How can an antibody grip a patch where charged side chains sit beside small, glycine-rich loops? Charges need partners to make up for the water they shed on binding, while glycine offers little but backbone. That is the problem posed by this site on a ComEA family DNA-binding protein from an unclassified Stenotrophomonas.

The target sequence, which may be one domain of the protein, is: MGLLLSGAAWTAERININTADAAALEQGLTNVGPVKAQAIVTYRRQHGPFLRVEDLTRVKGIGTATVERNRQRMTVGTRQAPTAAPSRQDVPAPVPRR

The starting antibody Fv is: VH: QVQLVQSGAEVKKPGESVKVSCKASGYTSTFDFIHWVRQAPGQGLEWMGWIDLYDDSTQYNEKFKGRVTITADKSTSTAYMELSSLRSEDTAVYYCARERNGNYYWGQGTTVTVSS VL: DIQMTQSPSSLSASVGDRVTITCKASQNVDDDLAWYQQKPGKAPKLLISSASSLQSGVPSRFSGSGSGTDFTLTISSLQPEDFATYFCQQDYDLPLTFGQGTKVEIK

Computed backbone of the complex, before any changes:
């Protein structure tokens, strides 16, 4: 039963919430739409990387129900599907911040 | 279109266990959760827990922790909820609900009556 | 646990009336709020997700609004099939919790 889910599915990379861009967060996490995905990115830019996945509840719009739905789909460290950083660097910011 | 068909009504005595089944007809996916929710006569709805159909991980309402077990058998597309050490207060209609990204499809409910 | 409190507990209305039901969360749930309709002997039916997103196949006379702690379900022109009990449910924090329900009865 659980064994058939094991090898391939479990070795697929989790979403790194410290490195994934908003598009990757939205695609890889359930109950996380564009607004919440951007809020994650904004929060970690302002406050530094998340130390634990539970710290996502510090992001506006993310409560424990969303964290627990995604616990097995995300990580704070090491390798992650790196779809975020490279794709964003190709798009110039329309309005400079700071 | 997904339909959920639950097992039939059960009459139990205090101290016994009940296992309710919930068979899905149709597609399930890696983002699907099966929730269990109960409704005592004349009362509101009470969330008992879920199973993530991707990896069989579970979450339980602390109120039921230690008495509830939620499982799934993917070969038969059937989820189960077992509640042990039954009390008269556990008399309720028990619903399963398939959830994907906030969208819910409910089974028809299973009445469990616990009487001495 | 986040407590969900609905008002009113029941109401009597006529076909064609505008009906408003409120739901108050004991703490912020952002827009992670759903509305359900339940008829006697039937399972709940999802009407609205994410506070205001109308489910497919649900008539447009139903609408939801609000965010944070205060939410409203509105039925703009009540129809005979709308006599039922309505529940709100938050999906922000575990455990998931429901309001106590609002029964809409024929006058």
């Amino acid at each position: 039963m659980g064994l058939l889910l094991s090898g391939a599915a479990w070795t697929a990379e989790r979403i790194n919430i410290n490195t994934a861009d908003a598009a990757a967060l939205e695609q890889g996490l359930t109950n996380v739409g564009p607004v919440k995905a951007q809020a994650i990115v904004t929060y970690r830019r302002q406050h530094g990387p998340f130390l634990r996945v539970e710290d996502l509840t510090r992001v506006k719009g993310i409560g424990t129900a969303t964290v627990e739905r995604n616990r097995q789909r995300m990580t704070v460290g090491t390798r992650q599907a790196p779809t975020a950083a490279p794709s964003r660097q190709d798009v110039p910011a329309p309005v400079p911040r700071r | 279109q997904v339909q959920l068909v639950q097992s039939g009504a059960e009459v139990k005595k205090p101290g016994e266990s009940v296992k309710v089944s919930c068979k899905a007809s149709g597609y399930t996916s890696t983002f699907d959760f099966i929730h269990w929710v109960r409704q005592a006569p004349g009362q509101g709805l009470e969330w008992m827990g879920w199973i993530d159909l991707y990896d069989d991980s579970t979450q339980y309402n602390e109120k039921f922790k230690g008495r509830v077990t939620i499982t799934a058998d993917k070969s038969t597309s059937t989820a189960y909820m077992e509640l042990s050490s039954l009390r008269s207060e556990d008399t309720a209609v028990y619903y399963c609900a398939r959830e994907r990204n906030g969208n819910y499809y409910w089974g028809q409910g299973t009445t469990v009556t616990v009487s001495s | 646990d986040i407590q969900m409190t609905q008002s009113p507990s029941s109401l009597s209305a006529s076909v064609g009336d505008r009906v408003t039901i409120t739901c108050k969360a004991s703490q912020n749930v952002d827009d992670d709020l759903a509305w359900y309709q339940q008829k006697p002997g039937k399972a709940p039916k999802l009407l609205i997700s994410s506070a205001s997103s109308l489910q497919s196949g649900v008539p447009s006379r139903f609408s939801g609004s609000g965010s944070g702690t205060d939410f409203t379900l509105t039925i703009s022109s009540l129809q005979p099939e709308d006599f039922a009990t309505y529940f709100c449910q938050q999906d922000y924090d575990l455990p998931l919790t429901f309001g106590q329900g609002t029964k809409v009865e024929i006058k």

All structures and binding effects here are predicted by computer, and none is measured in a laboratory. Numbering runs sequentially along each chain. Antibody residues carry VH or VL, and unprefixed residues belong to the target. Each trial is compared with the parent sequence, the best design up to that point.

What happens with VH L53S and VL Y92P together? VH L53, in CDR-H2, has no steady contact. VL Y92, in CDR-L3, lies against the G61, I62 and G63 loop and forms backbone hydrogen bonds with T64 and A65. The pair is predicted to bind far worse. Proline keeps backbone bonds but loses the packing, while VH S53 stays off the target. Lost packing or a stiffened loop may be responsible, though the mutations are not separated.

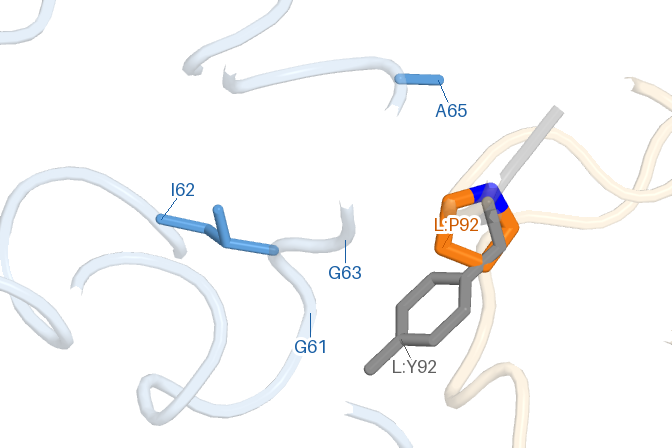
VL Y92P beside G61, I62, G63 and A65, with the old side chain gray, the new one orange and target residues blue. These views use one predicted model apiece and draw its polar contacts as dashes; the text follows the consensus of the predictions, so the two can differ.

How do VL D30P and VL L96Y fare, when the CDR-L1 aspartate rests on G61 and the CDR-L3 leucine only grazes A65 and R69? They are expected to hurt. Proline still meets G61, and tyrosine packs on A65 and hydrogen-bonds to R69. However, R69 loses its salt bridge with VL D91 and its hydrogen bond with VH Y104, so the larger ring may displace better partners.

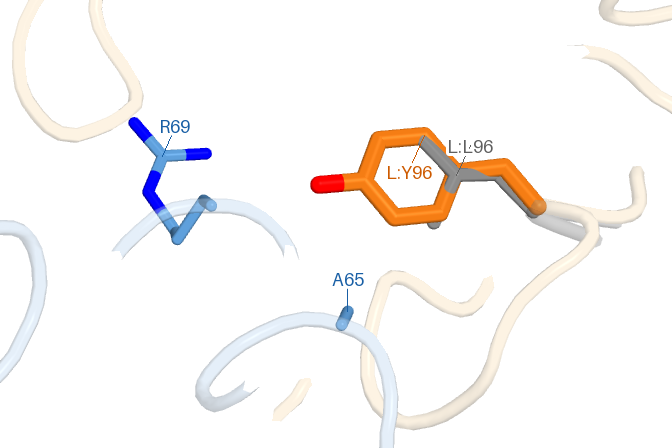
VL L96Y with A65 and R69.

Does VL Y92L alone change the hold on the G61 to G63 loop? Predicted binding is about the same, and the parent sequence stays. Leucine reproduces both the packing and the backbone bonds, suggesting that an aromatic ring is unnecessary here.

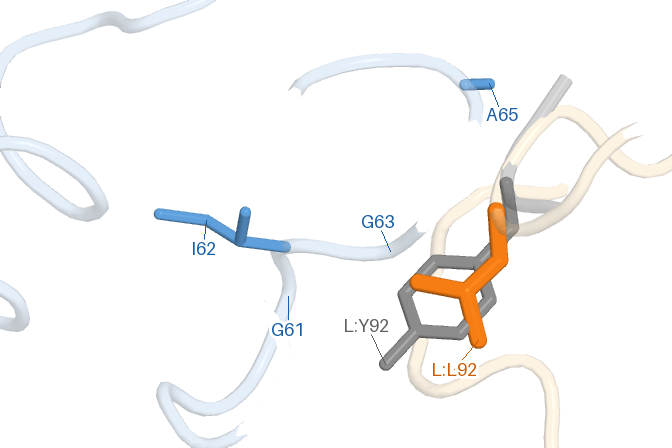
VL Y92L with G61, I62, G63 and A65.

Consider VH Q59N with VL L94F. The CDR-H2 glutamine packs and hydrogen-bonds with E68, while the CDR-L3 leucine packs on A65 and E68 and bonds to T64 through its backbone. What follows? This variant is much less likely to bind, by the model. No reliable pose emerges, so shorter reach at one position and added bulk at the other remain only possible causes.

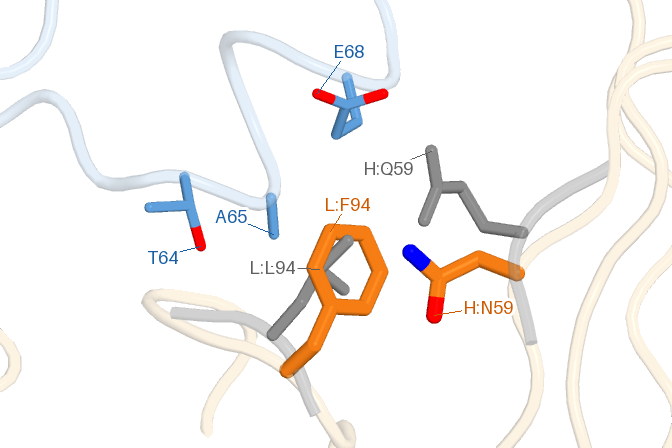
VL L94F and VH Q59N near T64, A65 and E68.

What if VL Y92L, on the G61 to G63 loop, is joined by VH D56G, at a CDR-H2 position with no steady contact? The combination is predicted to bind better and becomes the parent sequence. Leucine keeps the old contacts, VH F31 gains packing on L29, and VH N101 loses its bond to the N31 backbone. Since VL Y92L alone was neutral, the glycine probably supplies the gain, perhaps by relaxing its loop, for it has no steady contact either.

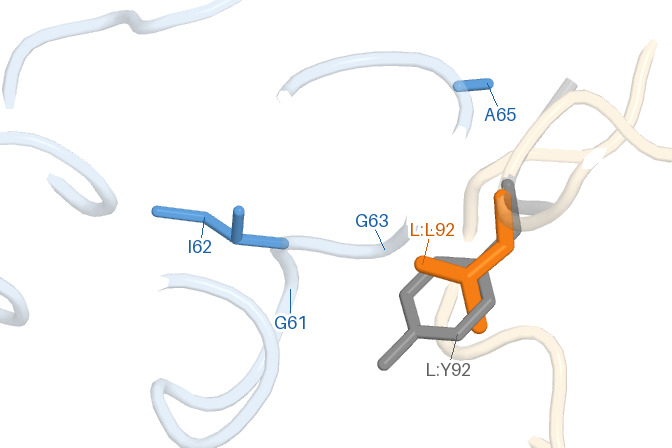
VL Y92L against G61, I62, G63 and A65.

VL L94 packs on A65 and the acidic E68. What does VL L94R do there? It is expected to hurt badly. Arginine keeps the same contacts, including the backbone bond to T64, but forms no salt bridge with E68. A plausible cost is burying a long, charged side chain in a space suited to leucine.

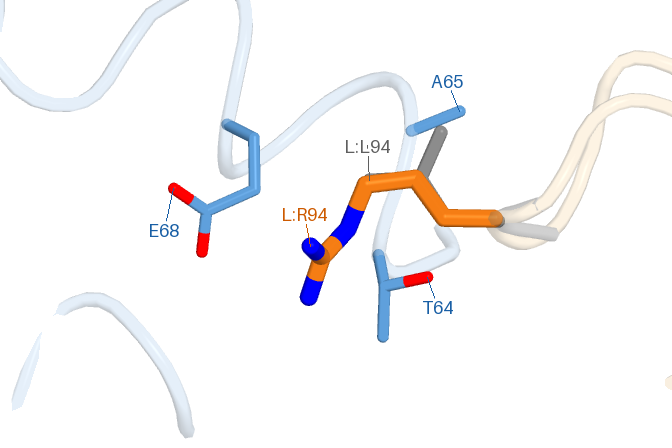
VL L94R with T64, A65 and E68.

Next come VH Y104Q, replacing a CDR-H3 tyrosine that hydrogen-bonds to R69, and VL L94Q, replacing the leucine on A65 and E68. How does the pair compare? Predicted binding is far worse. VH Q104 loses steady contact, whereas VL Q94 keeps the leucine's neighbors. The missing bond, the added polarity or both could explain it.

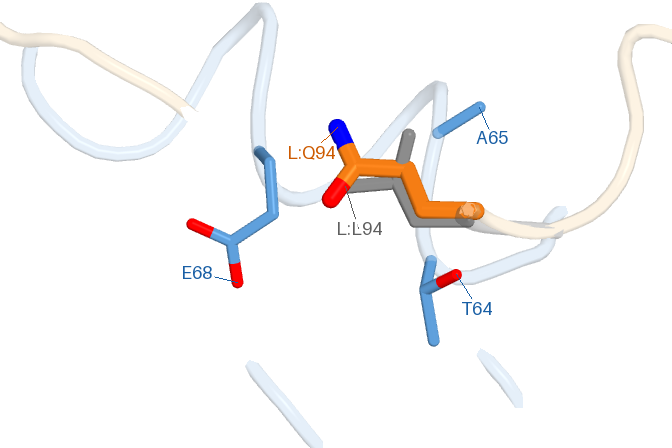
VL L94Q with T64, A65 and E68.

VH H35, in CDR-H1, only brushes R69. Does VH H35Q matter? The mutant is less likely to bind, by the model. Glutamine brushes R69 too, but the bond from VH Y104 to R69 disappears. The histidine may help arrange the side chains around that arginine.

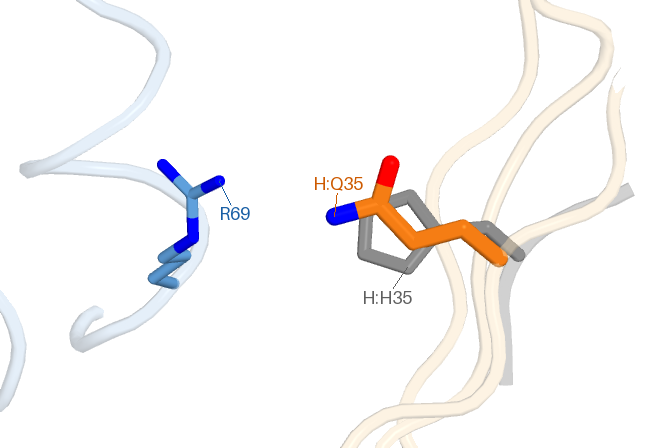
VH H35Q near R69.

What is the effect of VH E99Q, where the CDR-H3 glutamate forms a salt bridge with R69? It is predicted to bind worse. Glutamine hydrogen-bonds to R69 and N31, but these neutral bonds apparently fail to replace the charge pairing. Because the side chains are so alike in shape, charge is the likeliest difference.

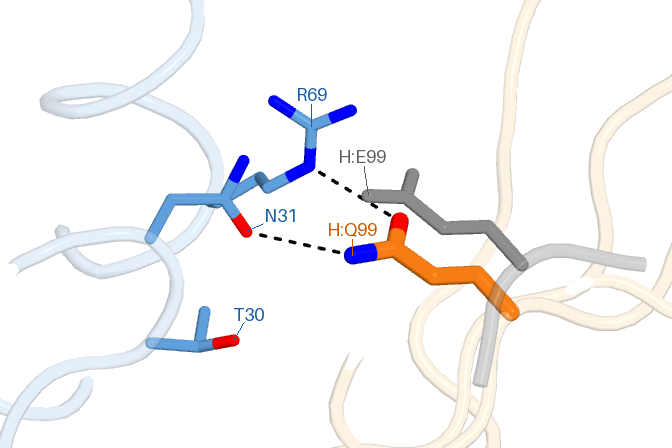
VH E99Q with target residues T30, N31 and R69.

VH D55, in CDR-H2, rests against Q72. What comes of reversing its charge with VH D55K? The mutation is expected to help and enters the parent sequence. Lysine also rests against Q72, so the contacts do not explain the gain. Its longer hydrocarbon stem may simply make a better packing surface.

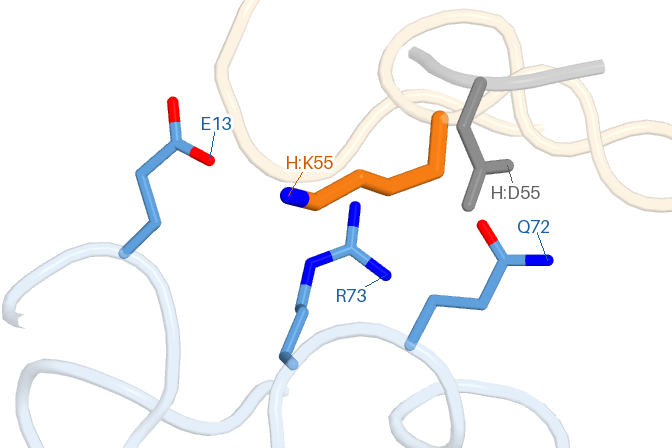
VH D55K with E13, Q72 and R73.

What about VH K55D, at the Q72 contact, together with VL L94I, at the A65 and E68 contact? The model makes this variant less likely to bind. Aspartate still meets Q72, and isoleucine keeps the leucine's contacts while adding packing on T64. Undoing the previous gain could account for the result, leaving the isoleucine's own effect uncertain.

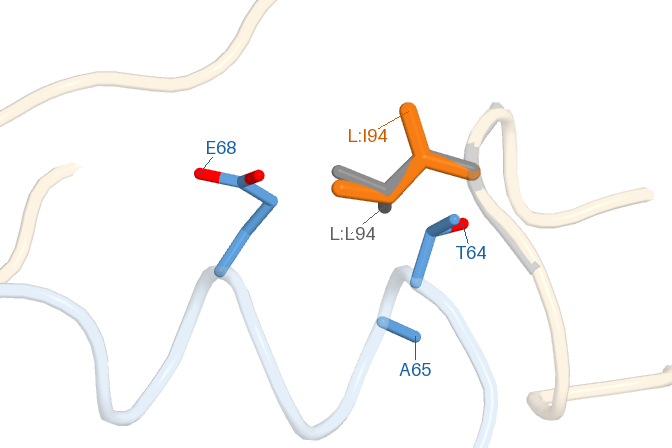
VL L94I with T64, A65 and E68.

VH F33, in CDR-H1, packs on target T30 and R69. What does the added hydroxyl of VH F33Y bring? Binding is predicted to be much worse. Tyrosine hydrogen-bonds to R73 and the R69 backbone, but packing on T30 is lost, as is a bond from VL D93 to T64. Accommodating the hydroxyl seems to shift the fit, at a cost the new bonds do not repay.

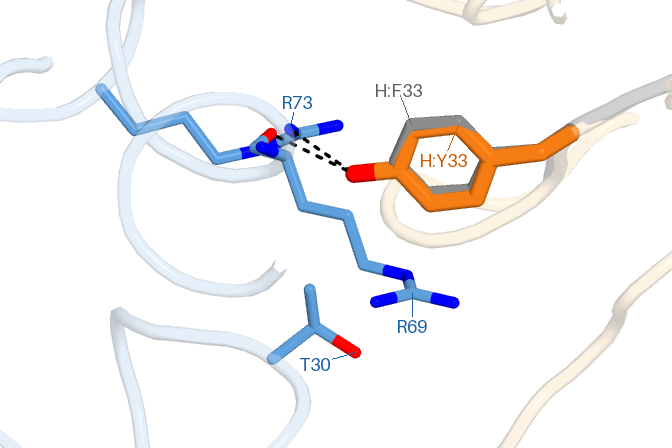
VH F33Y with target T30, R69 and R73, the old binder laid onto the new pose.

VH E99 and VL D91, from the two CDR3 loops, both form salt bridges with R69. What happens under VH E99Y and VL D91G? The pair is expected to hurt. The antibody takes a different pose, with tyrosine against V35, Q38 and A39, and both new residues bonded to the V35 backbone. The acids probably help anchor the original pose.

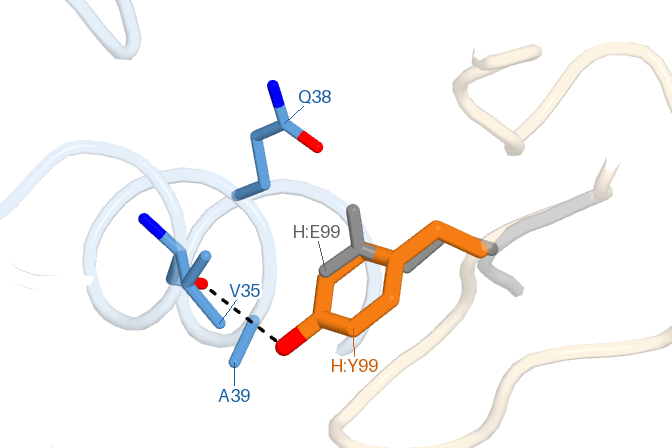
VH E99Y with V35, Q38 and A39, the old binder laid onto the new pose.

How do VH Y54G and VL D32I fare? The CDR-H2 tyrosine hardly reaches R73, and the CDR-L1 aspartate forms a salt bridge with K36. Together they are predicted to bind better, and both join the parent sequence. Isoleucine trades the salt bridge for packing on G61, while glycine just grazes W10. Nonpolar cover for G61 or a freer CDR-H2 could be the reason, but neither is tested alone.

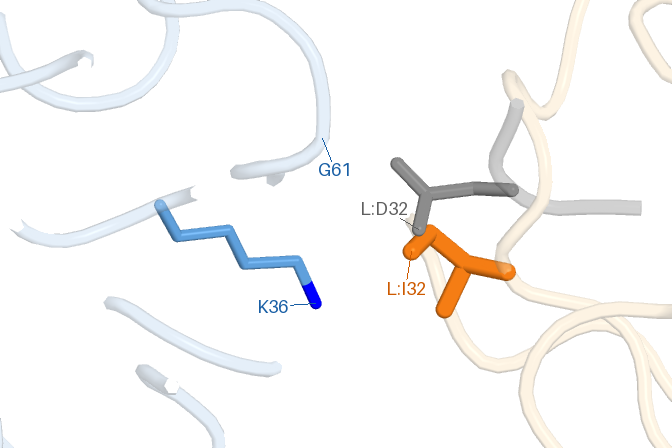
VL D32I with K36 and G61.

VH E99 pairs with R69, and VL D30 now packs on K60 and G61 and bonds to the G61 backbone. What do VH E99R and VL D30E do? By the model, binding becomes far less likely. No dependable pose is found. Repulsion between the new arginine and R69 would fit the earlier results, although the longer VL acid may contribute.

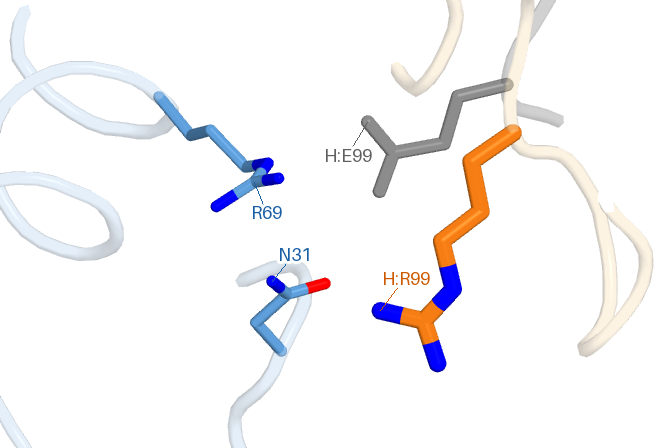
VH E99R with N31 and R69, the variant laid onto the earlier design's pose.

Take VH K55R, where lysine now lies along Q72 and R73, with VL L96S, where leucine lightly touches A65 and R69. What is the result? The combination is expected to hurt greatly. Arginine bonds to the Q72 backbone but brings its positive charge close to R73, and serine loses steady contact. Repulsion, a gap near R69 or both may outweigh that bond and a new one from the VH G102 backbone to N31.

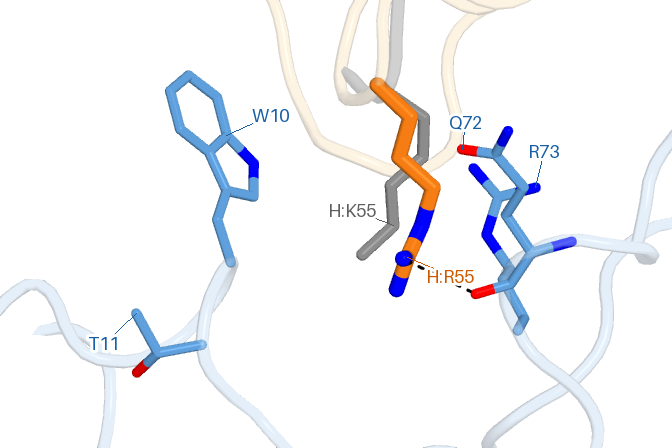
VH K55R with W10, T11, Q72 and R73.

Does VL L92Y, restoring tyrosine against the G61 to G63 loop, matter in this background? Predicted binding is essentially unchanged, so leucine stays. Tyrosine packs on I62 and G63, though not G61, and keeps the backbone bonds to T64 and A65. Either large side chain appears to serve.

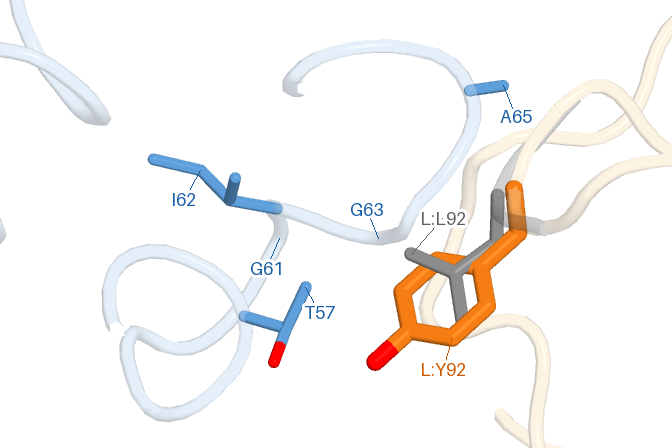
VL L92Y with T57, G61, I62, G63 and A65.

What of VH K55D, beside Q72 and R73, combined with VL L92D, on the G61 to G63 loop? This variant is predicted to bind worse. VH D55 gains a salt bridge with R73, and VL D92 trades packing for a bond to the G63 backbone. Meanwhile, a bond from VH T30 to R73 and another from VL D93 to the T64 backbone vanish. Lost packing may matter, but giving up the favored lysine could suffice.

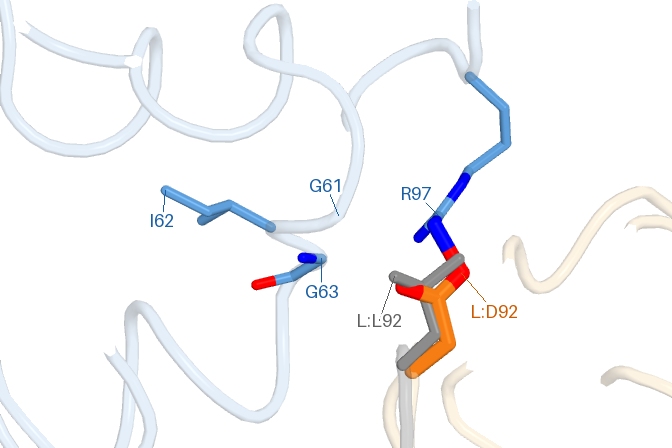
VL L92D with G61, I62, G63 and R97.

The best design carries VH Y54G, VH D55K, VH D56G, VL D32I and VL Y92L. It is predicted to bind far better than the start, with a confidently modelled interface.

Its sequence is: VH: QVQLVQSGAEVKKPGESVKVSCKASGYTSTFDFIHWVRQAPGQGLEWMGWIDLGKGSTQYNEKFKGRVTITADKSTSTAYMELSSLRSEDTAVYYCARERNGNYYWGQGTTVTVSS VL: DIQMTQSPSSLSASVGDRVTITCKASQNVDDILAWYQQKPGKAPKLLISSASSLQSGVPSRFSGSGSGTDFTLTISSLQPEDFATYFCQQDLDLPLTFGQGTKVEIK

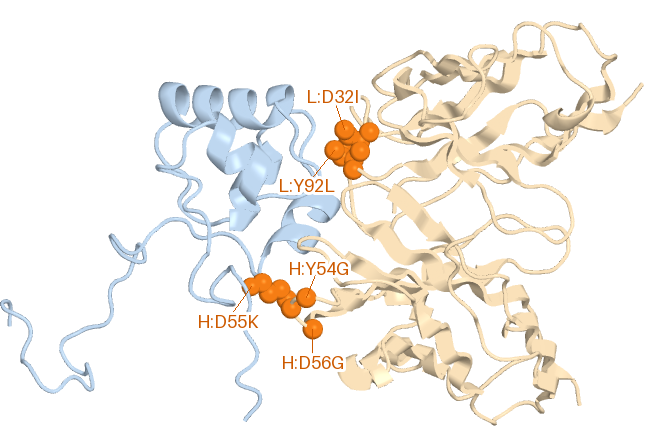
The whole final complex, with the target pale blue, the binder pale orange and side chains that differ from the start shown as orange spheres.

For this target, the predictions favor acids at VH 99 and VL 91 around R69, supported by VH F33, VH W50 and VH H35. R73 is held by VH D52, VH F31 and the VH T30 backbone, and E68 by VH Q59. Along G61 to A65, the favored arrangement is hydrogen bonding from VL 92 to 94, with leucine or tyrosine at VL 92 and leucine at VL 94. Lysine is preferred to aspartate at VH 55, and glycine probably helps at VH 56. VH G54 and VL I32 are supported only as a pair.

The predictions argue against neutralizing VH E99, adding a hydroxyl to VH F33, replacing VH H35 with glutamine or putting arginine at VL 94. Proline or aspartate at VL 92 and replacements of VL L96 are suspect, though seen only in combinations. An extra hydrogen bond or salt bridge is no assurance of better predicted binding when the surrounding fit is disturbed.